# Substitutions in a minibinder for a Sphingomonadaceae thioesterase

The target was a thioesterase from Sphingomonadaceae.

Target sequence: MSNLETDLYLFEPHPDMPGWMRWRMKDEARFSGVVGELAVRRDGDRAIIRMQPRPGHSNLVGTVHGGALLTLIDNALFIAPRFLDNPGMRGVTVDLSTQFMAAADIVRPIDLTLEIMRETGRMMFMRGTIEQEGDMVATFMGIIRKIS

Starting binder sequence: HPLTREEQRELIRRLARDVEKAARAYHEALKRNPGGEDKEEILAAVSKLQDARMALFISADEHGFSIEKILRYMVHDEEGILVFLPGFDEVLN

All structures and binding effects described here came from computation rather than measurement.

## 1. Met54→Leu

With Met54→Leu, predicted binding stayed about level. On the binder's second helix, methionine had rested against target Met117, Phe125 and Met141. Leucine kept both methionine contacts and traded Phe125 for Arg127, while binder Phe57 picked up target Phe125. One hydrophobic side chain apparently stood in for another, and the starting design remained the template.

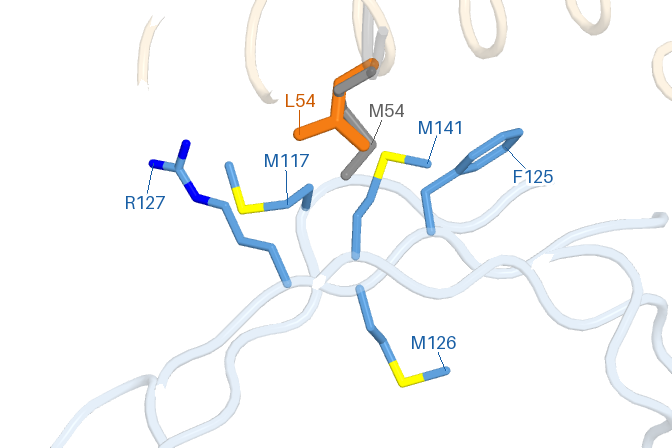
Met54→Leu, with the old side chain in gray, the new one in orange, and target residues including Met117, Phe125, Arg127 and Met141 in blue. Only one of the repeated predictions is pictured each time, with dashes for its possible hydrogen bonds; the text follows the consensus of the predictions, so the two can differ.

## 2. Arg53→Lys

The modelled interface after Arg53→Lys was plausibly as stable as before. Lysine, also on helix 2, kept arginine's contact with target Met141 but lost its salt bridge to Asp95. Binder Gln50 gained a hydrogen bond to target Thr139, while packing on target Met117 and Val94 lapsed. These changes may have offset one another, and the template was unchanged.

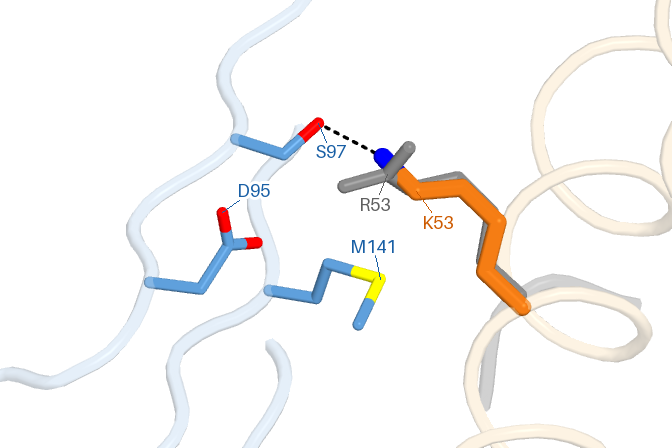
Arg53→Lys beside target Asp95, Ser97 and Met141.

## 3. Asp61→Ile

The Asp61→Ile candidate's predicted engagement with the target faded. From helix 2, aspartate had hydrogen-bonded to target Thr120, made a backbone hydrogen bond and a salt bridge with Arg122, and touched Met123 and Phe125. Isoleucine retained only the Phe125 contact. Its nonpolar side chain presumably could not replace those polar links, and it was not kept.

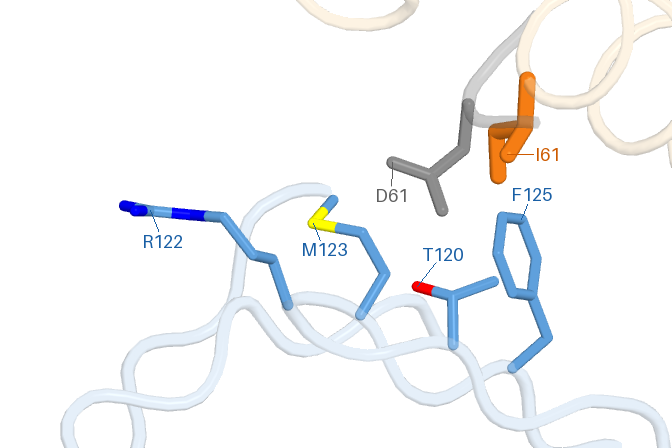
Asp61→Ile with target Thr120, Arg122, Met123 and Phe125.

## 4. Asp61→Thr

Under Asp61→Thr, interaction with the target was predicted to be disfavoured. Threonine also touched only target Phe125, despite its hydroxyl group. Polarity alone seemed insufficient where a carboxylate had paired with target Arg122, so aspartate stayed.

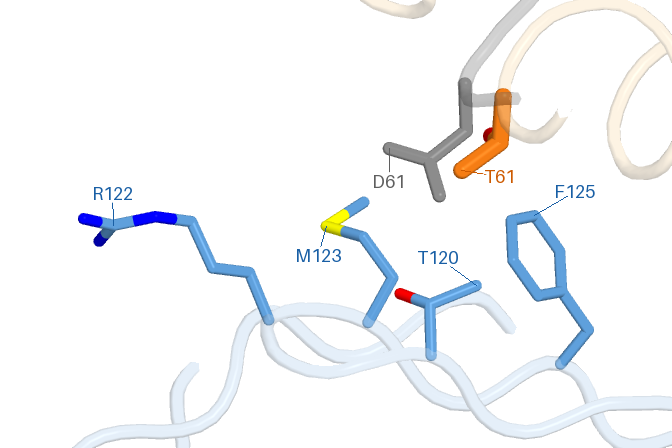
Asp61→Thr with target Thr120, Arg122, Met123 and Phe125.

## 5. Ile67→Val

Following Ile67→Val, the complex was computed to be more stable. Isoleucine on helix 3 had leaned on target Phe125 and Ile143, whereas valine, one carbon smaller, met Met123 instead. The smaller branch may have let the helix settle more comfortably, although the contacts alone did not establish why. This candidate became the template.

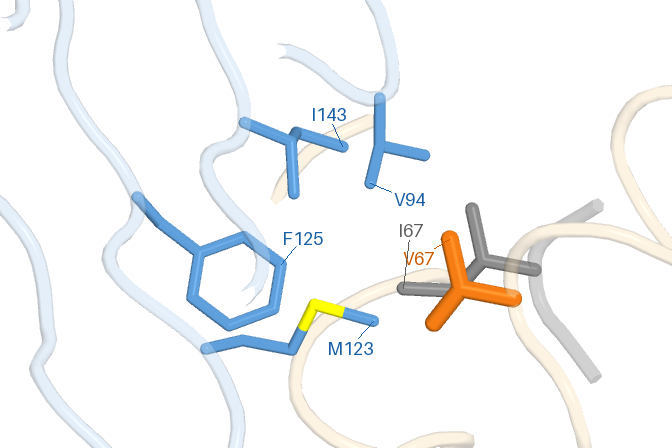
Ile67→Val among target Val94, Met123, Phe125 and Ile143.

## 6. Ala29→Val/Met54→Leu

Given Ala29→Val/Met54→Leu, predicted binding rose. Binder position 29, on helix 1, had no lasting target contact in either form, and Leu54 met target Met117, Phe125 and Met141 just as methionine had. The contacts therefore left the gain unexplained. Leucine alone had been neutral, but on a different template, so neither substitution could take sole credit. Both were carried forward.

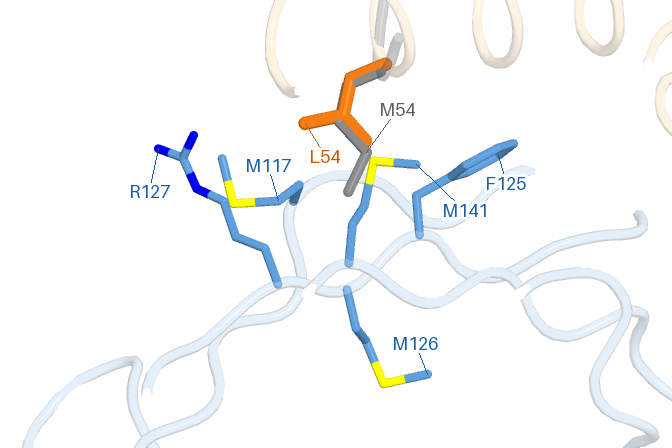
Met54→Leu near target Met117, Phe125, Arg127 and Met141.

## 7. Gln50→Val/Leu54→Phe

After Gln50→Val/Leu54→Phe, the modelled interface was far less stable. On helix 2, Gln50 had hydrogen-bonded to target Gln99 and Thr139, and valine offered only packing against Met141. Binder Phe54 kept leucine's partners and added target Met126. Lost hydrogen bonds, crowding by the ring, or both could have been responsible. The pair was dropped.

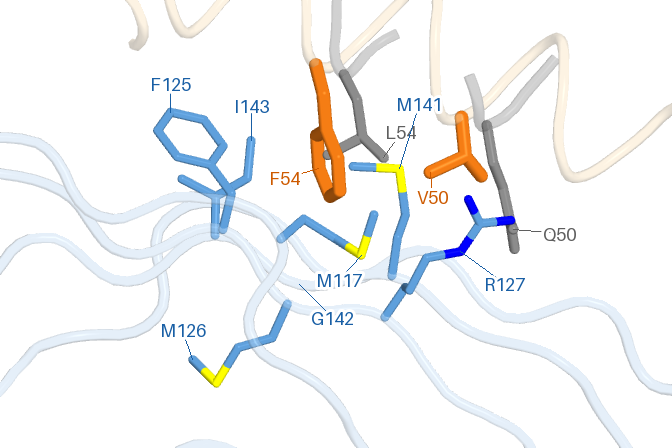
Gln50→Val/Leu54→Phe with target residues including Met117, Phe125, Met126 and Met141.

## 8. Leu54→Ser

The Leu54→Ser candidate's engagement was predicted to fade sharply. Small, polar serine still reached target Met117 but lost Phe125 and Met141. Because this substitution came alone, it gave the clearest indication that this hydrophobic patch needed a substantial nonpolar side chain to cover it. Leucine remained.

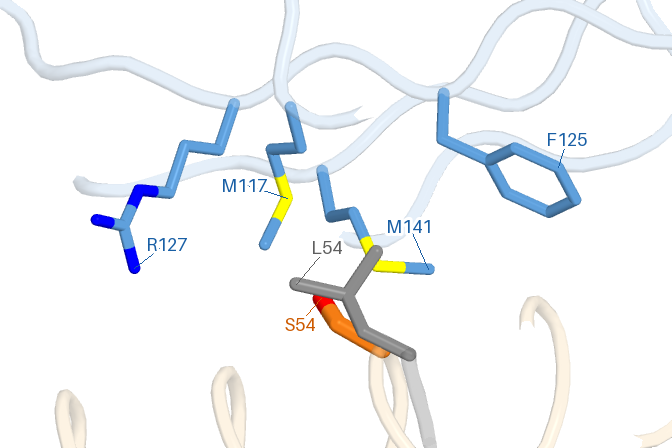
Leu54→Ser beside target Met117, Phe125, Arg127 and Met141.

## 9. Arg53→Lys

With Arg53→Lys on the current template, the computed interaction was favoured. Lysine again gave up the salt bridge to target Asp95 and kept Met141, but this time binder Val46 gained packing on target Thr139. That contact may have helped, and lysine joined the template.

The same substitution had been neutral in candidate 2, before the binder carried Val29, Leu54 and Val67. Its value thus seemed to depend on the surrounding sequence.

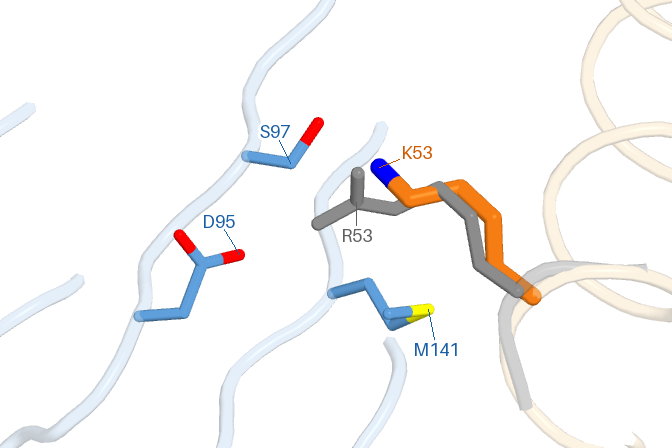
Arg53→Lys near target Asp95, Ser97 and Met141.

## 10. Glu68→Ile

Following Glu68→Ile, the predicted complex was much less stable. Glutamate on helix 3 had lain against target Val94 and formed a salt bridge with Arg145, while isoleucine only grazed them. Helix 2 changed too: binder Val46 and Gln50 lost target Thr139, and binder Leu54 lost target Met141, although Gln50 gained a hydrogen bond to the backbone of target Phe140. The charge pair may have helped position the whole binder, and glutamate was retained.

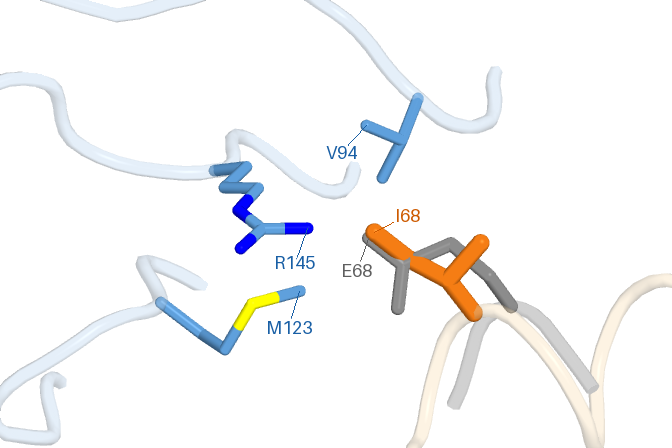
Glu68→Ile with target Val94, Met123 and Arg145.

## 11. Phe57→Leu

Given Phe57→Leu, computed binding held roughly level. The ring on helix 2 had sat against target Phe125, Met141 and Ile143, whereas leucine merely brushed Phe125 and Ile143. The contacts did not explain why this thinner packing cost so little. The template kept phenylalanine.

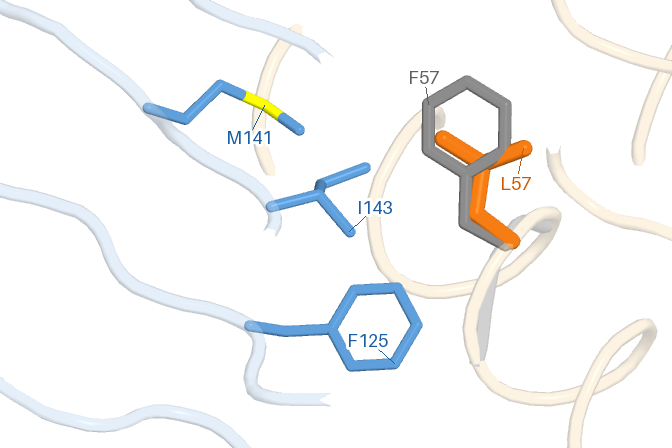
Phe57→Leu beside target Phe125, Met141 and Ile143.

## 12. Leu43→Phe

The modelled interface after Leu43→Phe was plausibly about as stable as the template's. On helix 2, phenylalanine preserved leucine's contacts with target Met101 and Met136 and also reached Thr129 and Thr139. The site seemed to accommodate a larger hydrophobic group without rewarding it, so leucine stayed.

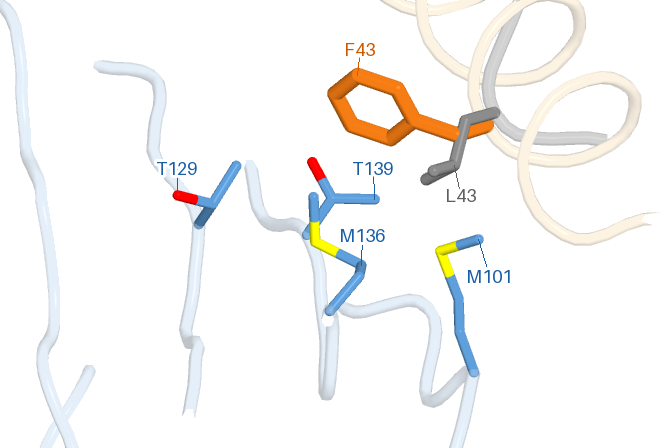
Leu43→Phe among target Met101, Thr129, Met136 and Thr139.

## 13. Lys31→Glu/Asp38→Asn

The Lys31→Glu/Asp38→Asn candidate's expected engagement remained essentially steady. One substitution reversed a charge on helix 1 and the other removed a charge from a binder loop. Neither position made persistent target contact before or after, which probably explained the indifference. Neither substitution was adopted.

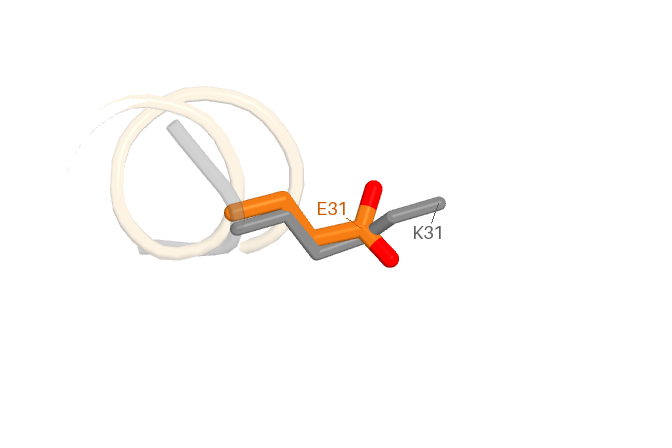
Lys31→Glu, with no target residue close enough to be drawn.

## 14. Asp61→Gln/Glu68→Ala

Under Asp61→Gln/Glu68→Ala, the predicted interaction was strongly disfavoured. Glutamine kept the hydrogen bond and packing with target Thr120 but lost Arg122 and Met123, and alanine let go of target Val94 and Arg145. Binder Lys39 found new contacts, including a salt bridge to target Glu131, while binder Leu43, Val46 and Gln50 shed others.

Removing both acids probably loosened two anchors, in keeping with the earlier single substitutions, though their shares could not be separated. The template stood.

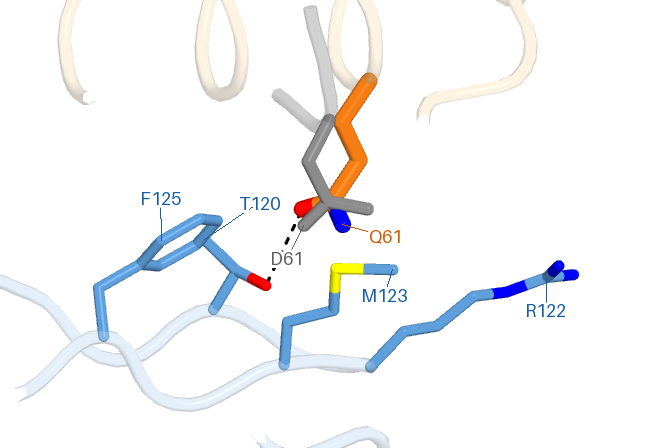
Asp61→Gln with target Thr120, Arg122, Met123 and Phe125.

## 15. Lys39→Arg/Leu54→Ile

With Lys39→Arg/Leu54→Ile, predicted binding dropped steeply. Lysine on helix 2 had only skimmed target Met101, and arginine made similarly faint contact with Met101, Ala102 and Met136. Isoleucine kept target Met117 and Met141 but lost Phe125, and binder Asp61 stopped packing against target Thr120. Isoleucine's branch near the backbone may have fitted poorly, but arginine's contribution could not be excluded. Both were discarded.

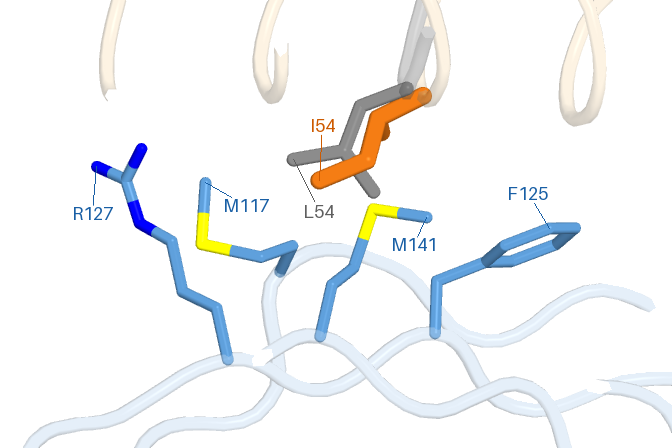
Leu54→Ile near target Met117, Phe125, Arg127 and Met141.

## 16. Asp61→Glu

Following Asp61→Glu, the complex was computed to be less stable. Glutamate preserved the hydrogen bond to target Thr120 and the salt bridge to Arg122, and added packing on Phe125. However, the backbone hydrogen bond with Arg122 disappeared, and binder Glu62 lost contact with target Thr120. Since the charge was unchanged, the extra length probably disturbed the fit. Aspartate stayed.

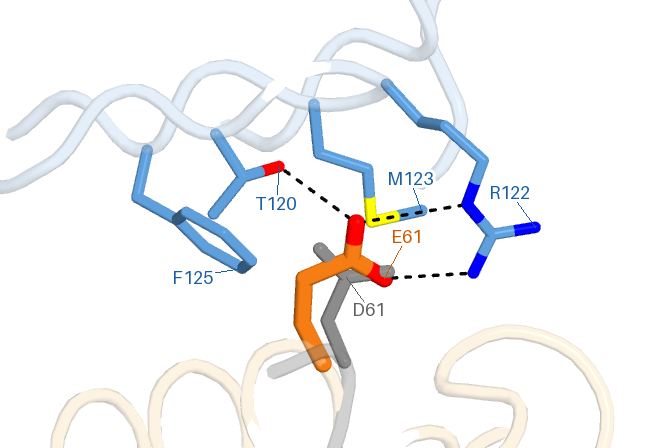
Asp61→Glu with target Thr120, Arg122, Met123 and Phe125.

## The final design and what the target wanted

The best design overall was candidate 9, which carried Ala29→Val/Arg53→Lys/Met54→Leu/Ile67→Val. Its predicted binding was far better than that of the starting design, and its interface was modelled with confidence.

Final binder sequence: HPLTREEQRELIRRLARDVEKAARAYHEVLKRNPGGEDKEEILAAVSKLQDAKLALFISADEHGFSVEKILRYMVHDEEGILVFLPGFDEVLN

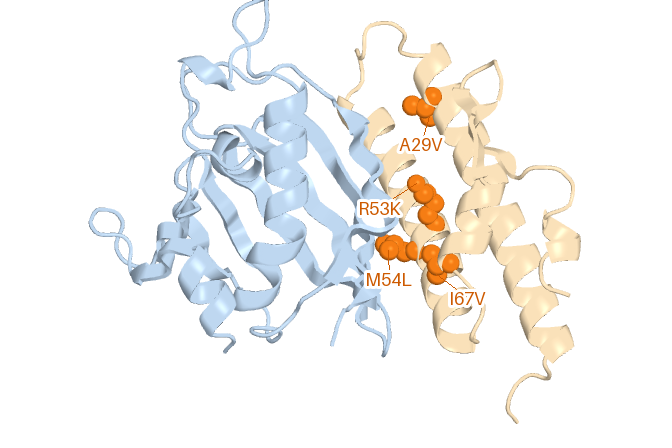
The whole final complex, with the target in pale blue, the binder in pale orange, and side chains that differ from the start as orange spheres.

The predictions favoured a hydrophobic centre flanked by acidic anchors, all on binder helices 2 and 3. Binder Leu54 covered Met117, Phe125 and Met141 on the target's strands, supported by binder Phe57 and Ile58. Methionine also served at position 54. Binder position 61 did best with aspartate's charge and short reach, facing Thr120 and Arg122 in a target loop, and position 68 with glutamate, facing target Arg145.

Valine was preferred to isoleucine at binder position 67, and lysine to arginine at 53, the latter only on the later template. Positions 43 and 57 accepted either leucine or phenylalanine. Binder Gln50 hydrogen-bonded to target Thr139, and binder Asp51 and Glu62 paired with target Arg127 and Arg118, though none of these was tested alone.

The predictions argued against replacing either anchor, even with glutamate at 61, and against a small polar residue at 54. Phenylalanine and isoleucine at 54 also warranted caution, although each fared badly in the company of a second substitution and neither was tried alone.